Client: The target is acylphosphatase, a small enzyme that hydrolyses acyl phosphates. The site spans two helices and the neighbouring loops and strands, and the binder is an antibody Fv.

Target sequence: MKHLNITVKGRVQGVSYRAATKAVADQLGVKGFIRNEPGGDVFIEAEGDKLSLEMFLEWCHEGPEHANVNLVESHEGELKNYRNFEIVKKSL

Starting design: VH: QVQLVQSGAEVKKPGASVKVSCKASGYLFLISTMEWVRQAPRQGLEWMGEIHILLNDIRLNQKFKDRVTMTRDTSTSTVYMELSSLRSEDTAVYYCARLKSGGRLVYWGQGTLVTVSS VL: DIVMTQTPLSLSVTPGQPASISCRSSQSLVDSFGVSFLYWYLHKPGQPPQLLIYEASNRFSGVPDRFSGSGSGTDFTLKISRVEAEDVGVYYCMQALQGPRTFGGGTKVEIK

The two are predicted to dock like this:
């Protein structure tokens, strides 16, 4: 079990990126959350085994059809033992 | 390196079914979407539908909805497209293609000729 | 379904001369963010289609800079600044704004 902090840059908001990513995370057994950031980035905390996180990162680079992902940055962090993968909606 | 290798040419009679395979290698098959496009003789390209491998989410061109089945086998990295109740107008080259983000069909199989004749 | 109309149906071009292909959609291909979901493919005999231009004007990796795409909304153009022998084939526009994906009828480009 590992924890990744992930920043996704590009045309990644308003293109169903969070919903598609949650569906992928749920199927891979990846836990954590995803949120839109001010400025247009998407931020993800993802926890899972090594193989699941490798596949999840590859998904983050691809994104859904109408997205255009320019850069995916990730850094290891401490486990928080998330139980689910959630979309965080902070605003309108 | 990404490769999509399709099954060989088929000759079928009207009313039969055909199942075309597309074996993928060189990328993470599980997290991808595969699309199917065909071209009848002296005709343009026609989109048939797509399958998201991990989610098993299938979207079909309504023209084919009742006659097309798409499945996948993750253990062999293979997608299948089955077209039933074949008609002579289904004679075409059938392609699989990997969808990339931004709506791009970048990697294509070599094509499978299906001939439907009496 | 979005109908895609290409003109001309064919072009016969002297090598080194320019070519221009028009594609018109039955409705706007622009999403709420100003992105045109219009794509150009080249289909050479005996080969699968190959992507040239995505999102109306972006050249795909490895595609020579003599190819350029332009347009927005419903009217799009593919230009080849100097046609070469390797450019022979049928060119298709495609929309990916909404399902089903639909292609234009094709424009055959030949060298004379």
């Amino acid at each position: 079990m590992k924890h990744l902090n992930i920043t996704v840059k590009g045309r990644v908001q308003g293109v169903s990126y969070r919903a598609a990513t949650k569906a992928v995370a749920d199927q891979l057994g990846v836990k954590g959350f995803i949120r839109n950031e001010p400025g247009g980035d998407v931020f993800i905390e993802a926890e899972g085994d090594k193989l699941s996180l490798e596949m999840f990162l590859e998904w983050c680079h691809e994104g859904p059809e109408h997205a255009n992902v320019n850069l995916v940055e990730s850094h290891e962090g401490e486990l928080k033992n998330y139980r689910n993968f959630e979309i965080v909606k902070k605003s309108l | 390196q990404v490769q999509l290798v399709q099954s060989g040419a088929e000759v079928k009679k009207p009313g039969a079914s055909v199942k075309v395979s597309c074996k993928a290698s060189g990328y993470l098959f599980l997290i991808s979407t595969m699309e199917w496009v065909r071209q009848a003789p002296r005709q343009g390209l026609e989109w048939m539908g797509e399958i998201h491998i991990l989610l098993n989410d299938i979207r079909l061109n309504q023209k084919f909805k009742d006659r097309v089945t798409m499945t996948r086998d993750t253990s062999t990295s293979t997608v299948y497209m089955e077209l039933s109740s074949l008609r002579s107008e289904d004679t075409a080259v059938y392609y699989c293609a990997r969808l990339k983000s931004g709506g791009r069909l970048v990697y294509w199989g070599q094509g499978t000729l299906v001939t439907v004749s009496s | 379904d979005i109908v895609m109309t290409q003109t001309p149906l064919s072009l016969s071009v002297t090598p080194g001369q320019p070519a221009s292909i028009s594609c018109r959609s039955s409705q706007s291909l622009v999403d709420s963010f100003g992105v045109s979901f219009l794509y150009w493919y080249l289909h050479k005999p005996g080969q699968p289609p190959q992507l040239l231009i995505y999102e109306a004007s972006n050249r795909f990796s490895g595609v020579p800079d003599r190819f350029s795409g332009s347009g927005s909304g419903t009217d799009f153009t593919l230009k080849i600044s100097r046609v070469e022998a390797e450019d022979v084939g049928v060119y298709y526009c495609m929309q990916a704004l909404q399902g089903p994906r639909t292609f234009g009828g094709g424009t055959k480009v030949e060298i004379k």

How do they meet?

Consultant: Every structure and binding effect here is predicted by computation, not measured in a laboratory. Numbering is sequential along each chain; binder residues carry VH or VL, and all others are the target's. VH covers the helical face around V24, Q27, M55 and E58, while its CDR-H3 loop runs along E62 to A67. VL meets R11, G14, E65 and H66. This design is our first baseline.

Client: VH L30 grazes M55, VH G103 forms a backbone hydrogen bond with E65, and VL R101 makes a salt bridge to E65. What about VH L30M, VH G103A and VL R101H?

Consultant: That candidate comes out about level in the prediction, so the baseline stands. VH M30 packs against M55, but both of those links to E65 disappear. VH R59 and VH R104 now pair with E65, which may compensate.

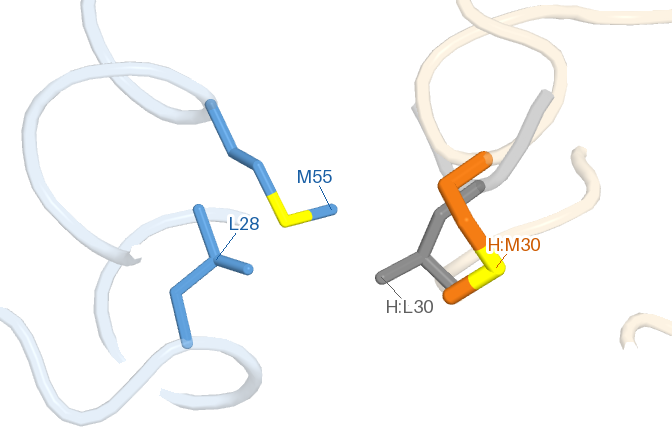
VH L30M beside target L28 and M55, with the old side chain gray, the new one orange and target residues blue. Throughout, dashed lines are the polar contacts of just the one model drawn; some don't hold up in repeat predictions, and the text doesn't count them.

Client: VH I31 rests on E58 and W59, and VL E55 pairs with R11. How do VH I31R and VL E55R fare?

Consultant: They come out far behind, with no reliable placement on the target. Facing R11 with another positive charge is a plausible cause, though the long arginine at VH 31 could also fit poorly.

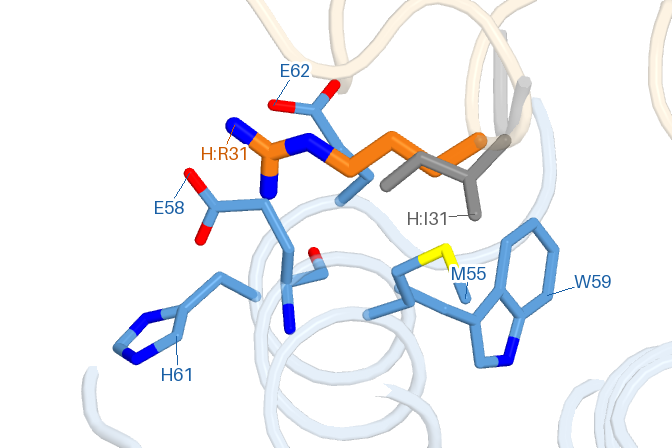
VH I31R, overlaid on the baseline's pose, near target M55, E58, W59 and E62.

Client: And VH I31W, VL V35Y and VL R101N? The old residues contact E58 and W59, R11, and E65, respectively.

Consultant: The prediction puts this far behind and finds no dependable arrangement. Two large rings may crowd the interface, and asparagine cannot offer E65 a charge, but the effects can't be separated.

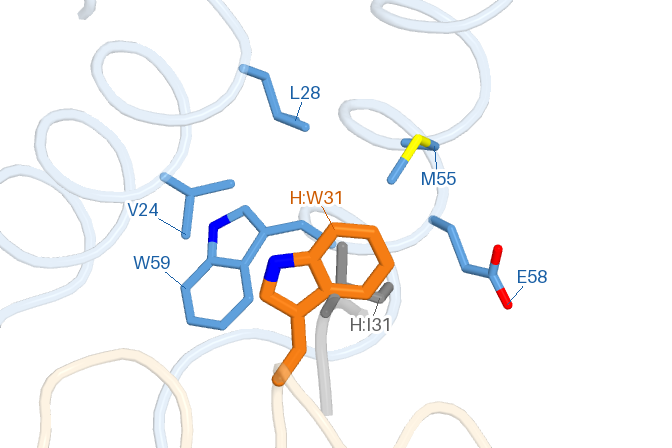
VH I31W with target V24, L28, M55, E58 and W59.

Client: VH L99 lies against E65, and VL F37 against H66. What happens with VH L99M and VL F37I?

Consultant: The pair comes out behind. Methionine still reaches E65, but isoleucine loses H66, and the hydrogen bond from VL A96 to H66 goes too. That histidine probably favors a flat ring beside it.

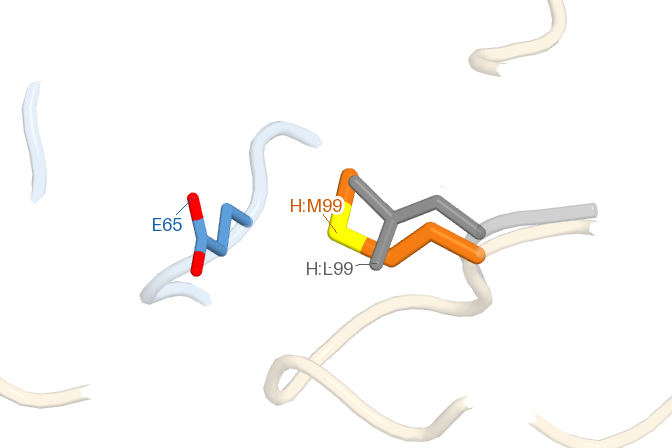
VH L99M next to target E65.

Client: VH G102 bonds backbone to backbone with E65 and A67, while VH R104 has no lasting contact. What of VH G102Q and VH R104M?

Consultant: They fall far behind, and the complex can't be modelled with confidence. The mutations may alter the loop's shape or remove useful charge near an acidic patch, but there are no contacts to judge by.

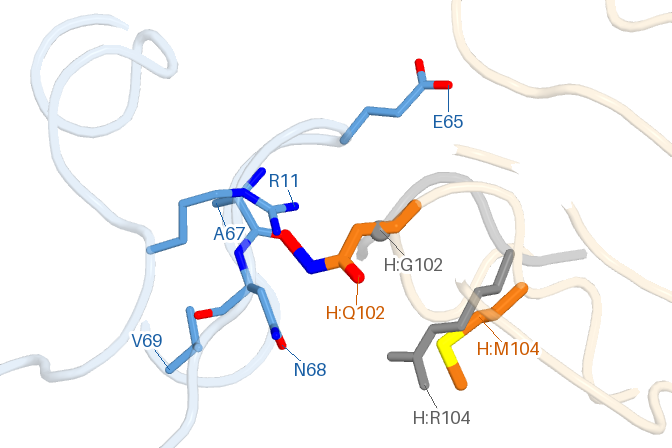
VH G102Q and VH R104M with target R11, E65, A67 and N68.

Client: Take VH L28R, VH G102R and VL F37Y. The leucine touches M55 and E58, the glycine bonds to E65 and A67, and the phenylalanine meets H66.

Consultant: This comes out ahead in the prediction, and all three enter the baseline. VH R28 keeps its packing and adds a salt bridge to E58. VH R102 retains the E65 bond and both packs against and hydrogen-bonds to N68. VL Y37 stays on H66 and bonds to R11. Together these gains apparently outweigh losses such as the bridge from VH R98 to E62.

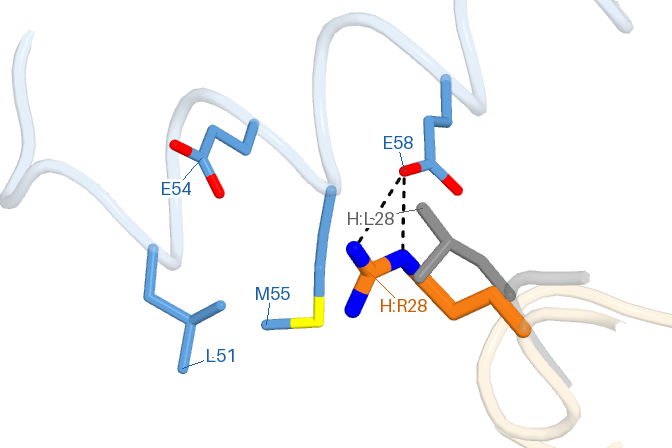
VH L28R with target L51, E54, M55 and E58.

Client: VH L54 nestles among target V24, Q27 and L28; VH R59 has no regular partner. How about VH L54Y and VH R59G?

Consultant: That lands far behind the new baseline. Tyrosine shifts to A23, V24 and W59, and VH L55 loses Q27. The ring may be too large for the leucine's place, although glycine could also loosen CDR-H2.

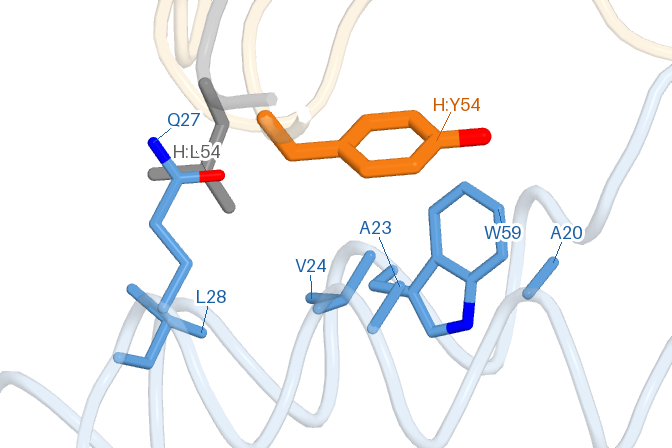
VH L54Y with target A23, V24, Q27, L28 and W59.

Client: VH I31 now packs against E58, and the backbone of VL A96 bonds to H66. What do VH I31V and VL A96S do?

Consultant: The prediction is essentially unchanged, so neither is kept. Serine preserves the H66 bond and adds one to E65, while the shorter valine only brushes M55 and E58. A gain and a loss may cancel.

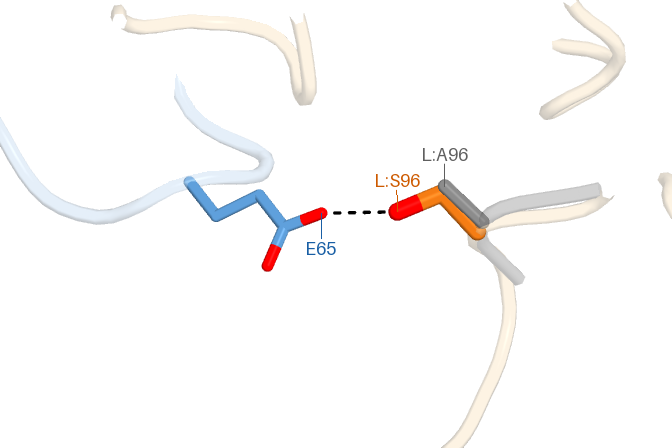
VL A96S beside target E65.

Client: Suppose VL A96S, at that H66 contact, comes with VL F33N, where phenylalanine covers R11 and G14.

Consultant: This candidate comes out ahead and becomes the baseline. VL N33 still packs against R11 and adds a hydrogen bond to the Q13 backbone. VL S96 holds H66, and VH L99 regains E65. A small amide probably suits the loop's polar backbone, though neither mutation is seen alone.

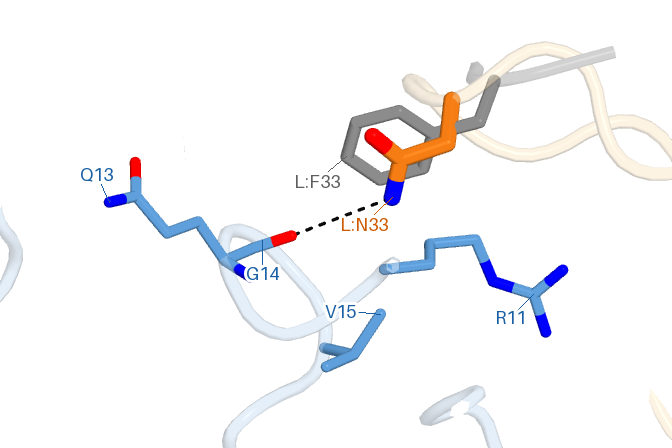
VL F33N with target R11, Q13, G14 and V15.

Client: VH R28 touches M55 and pairs with E58, and VH L55 lies on A23 and Q27. What about VH R28L and VH L55V?

Consultant: It is roughly a tie, and the baseline stays. Valine keeps both contacts. VH L28 packs against E58 without a salt bridge, and VH L30 picks up M55, so that bridge looks dispensable.

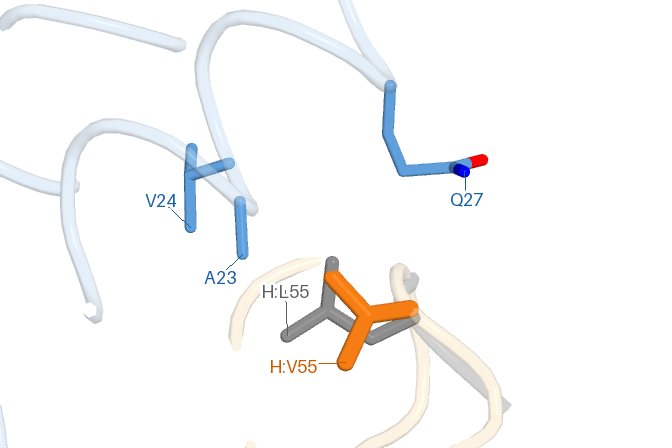
VH L55V with target A23, V24 and Q27.

Client: VL N33 meets R11 and Q13, and VL E55 bridges to R11. How do VL N33R and VL E55Q compare?

Consultant: They come out behind. VL R33 bonds to R11 through its backbone and VL Q55 bonds to N68, but the Q13 bond and the salt bridge are gone. Making the surroundings of R11 more positive is probably unfavorable.

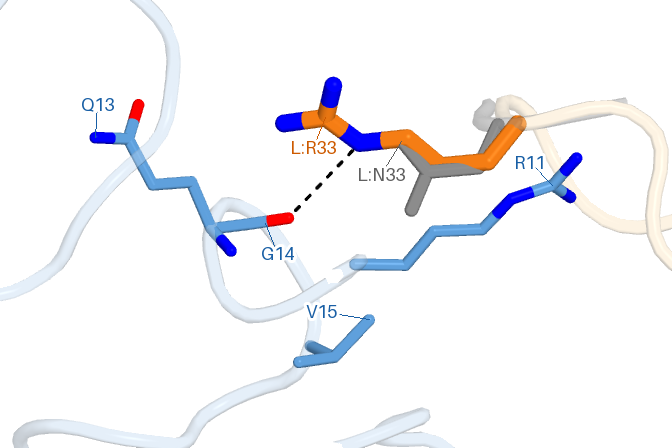
VL N33R with target R11, Q13, G14 and V15.

Client: VH G103 bonds to the E65 backbone, and VL Y37 rests on H66. What follows from VH G103A and VL Y37W?

Consultant: They draw about even and aren't adopted. Alanine preserves the backbone bond, and tryptophan reaches R11 as well as H66. There seems to be room for the larger ring, without an evident reward.

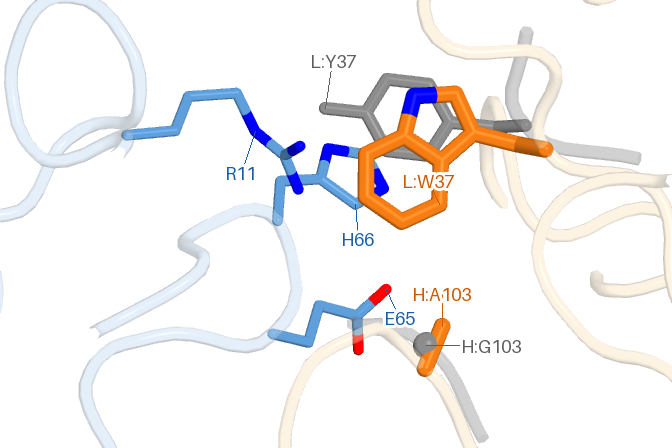
VL Y37W and VH G103A with target R11, E65 and H66.

Client: VH H52 just reaches W59, and VL S96 bonds to H66. What about VH H52Y and VL S96L?

Consultant: In the prediction they trail far behind. Tyrosine finds no stable contact, while leucine keeps the backbone bond and adds packing against H66. The contacts don't explain so large a drop; extra bulk may disturb the binder's own loops.

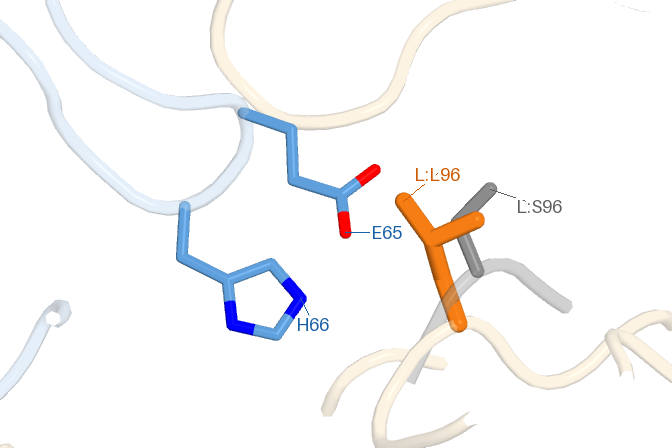
VL S96L with target E65 and H66.

Client: VH R102 engages E65 and N68 but sits near the similarly charged R11. How does VH R102N do with VL Y37W, at the H66 contact?

Consultant: It comes out behind, even though asparagine hydrogen-bonds to R11 and keeps the E65 bond and N68 packing. Tryptophan again covers R11 and H66. Since that ring is tolerated alongside VH G103A, suspicion falls on losing the arginine, whose hydrogen bond to N68 goes with it.

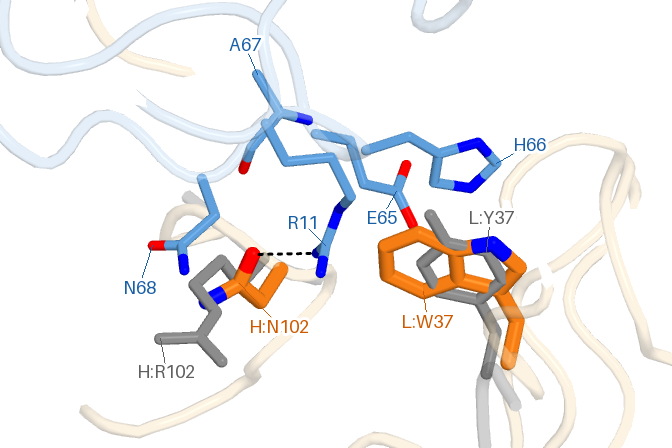
VH R102N and VL Y37W with target R11, E65, H66 and N68.

Client: And VH G103A with VL Y37F, where glycine bonds to E65 and tyrosine lies on H66?

Consultant: The prediction places this ahead, so both join the baseline. Both contacts persist, and VH R102 gains a backbone bond with A67. Only VL 37 distinguishes this from the level candidate with tryptophan, so phenylalanine looks the better ring here. Alanine may help by steadying CDR-H3, but its share is unknown.

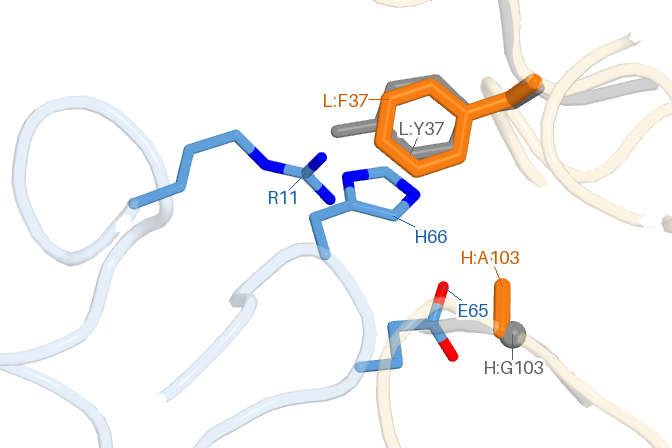
VL Y37F and VH G103A with target R11, E65 and H66.

Client: VH L54 and VH L55 together cover target A23, V24, Q27 and L28, while VH K100 skims E62. What of VH L54F, VH L55I and VH K100S?

Consultant: That set comes out far behind. Phenylalanine trades V24 for M55, isoleucine loses A23, and CDR-H3 drops backbone bonds to E62 and E65, with VH S100 making no lasting contact. Both the helix packing and the loop's seating appear to suffer.

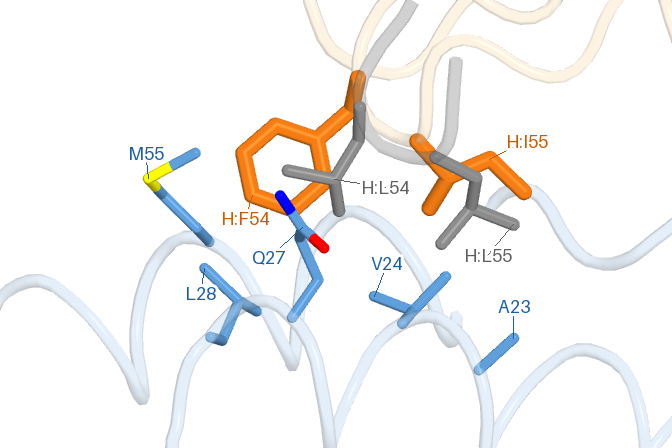
VH L54F and VH L55I with target A23, V24, Q27, L28 and M55.

Client: VH E50 sits near E65, acid against acid, and VL F37 packs against H66. How about VH E50K and VL F37Q?

Consultant: They end up far behind. Yet lysine forms a salt bridge with E65, and glutamine both touches and hydrogen-bonds to H66, so the contacts offer little explanation. Losing the ring may be costly, or lysine may fit badly within the antibody; VH E35 also now lies near E65.

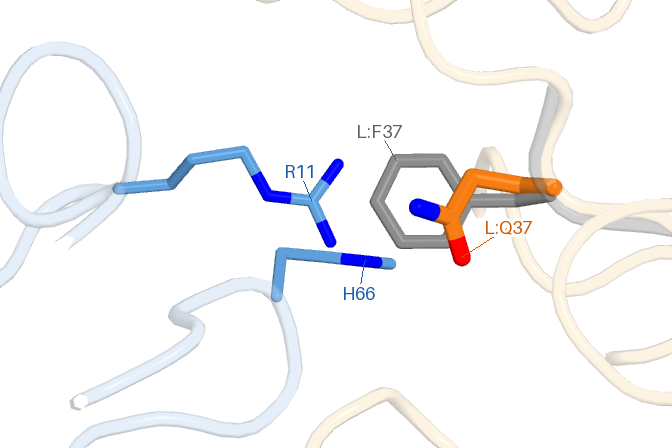
VL F37Q with target R11 and H66.

Client: VH K100 lightly touches E62, VL L97 grazes H66, and VL R101 pairs with E65. What happens with VH K100H, VL L97Y and VL R101N?

Consultant: The candidate comes out far behind in the prediction. Histidine and asparagine hold no consistent contact, and tyrosine still only grazes H66. VH R104 takes over the E65 bridge, but VH S101 and VH R102 lose backbone bonds to E62 and E65, suggesting that a substitute charge cannot rescue a displaced loop.

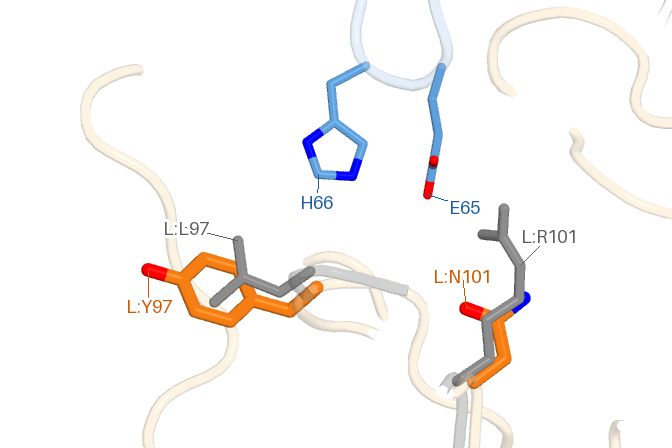
VL R101N and VL L97Y with target E65 and H66.

Client: Which design is best overall?

Consultant: The current baseline, carrying VH L28R, VH G102R, VH G103A, VL F33N and VL A96S, with VL 37 back at phenylalanine. It comes out far ahead of the start in the prediction, with a confidently modelled interface.

Final design: VH: QVQLVQSGAEVKKPGASVKVSCKASGYRFLISTMEWVRQAPRQGLEWMGEIHILLNDIRLNQKFKDRVTMTRDTSTSTVYMELSSLRSEDTAVYYCARLKSRARLVYWGQGTLVTVSS VL: DIVMTQTPLSLSVTPGQPASISCRSSQSLVDSNGVSFLYWYLHKPGQPPQLLIYEASNRFSGVPDRFSGSGSGTDFTLKISRVEAEDVGVYYCMQSLQGPRTFGGGTKVEIK

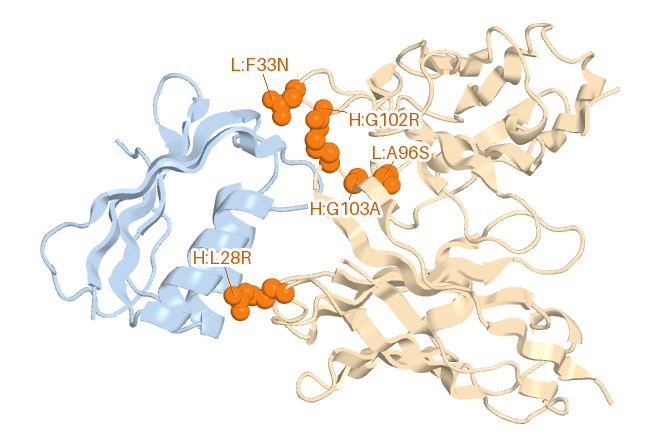
The whole final complex, with the target pale blue, the binder pale orange and side chains that differ from the start as orange spheres.

Client: So what does this target want from a binder?

Consultant: The predictions favor a CDR-H3 whose backbone bonds to E62, E65 and A67, here through VH S101, VH R102 and VH A103, with the arginine lying along N68. On the helices they favor moderate aliphatic side chains: leucine at VH 54, leucine or valine at VH 55, and isoleucine or valine at VH 31. VH 28 accepts arginine or leucine.

In VL, they favor phenylalanine at VL 37 against H66, an acid at VL 55 for R11, asparagine at VL 33 for the Q13 backbone, and a small residue at VL 96. Arginine at VL 101 complements E65, though one candidate with histidine holds level.

They disfavor candidates with rings at VH 54, bulk at VH 31, no ring at VL 37, or added positive charge on VL near R11, as well as those replacing VH K100. Because the mutations come in groups, these preferences are inferences, and an added contact alone does not ensure better predicted binding.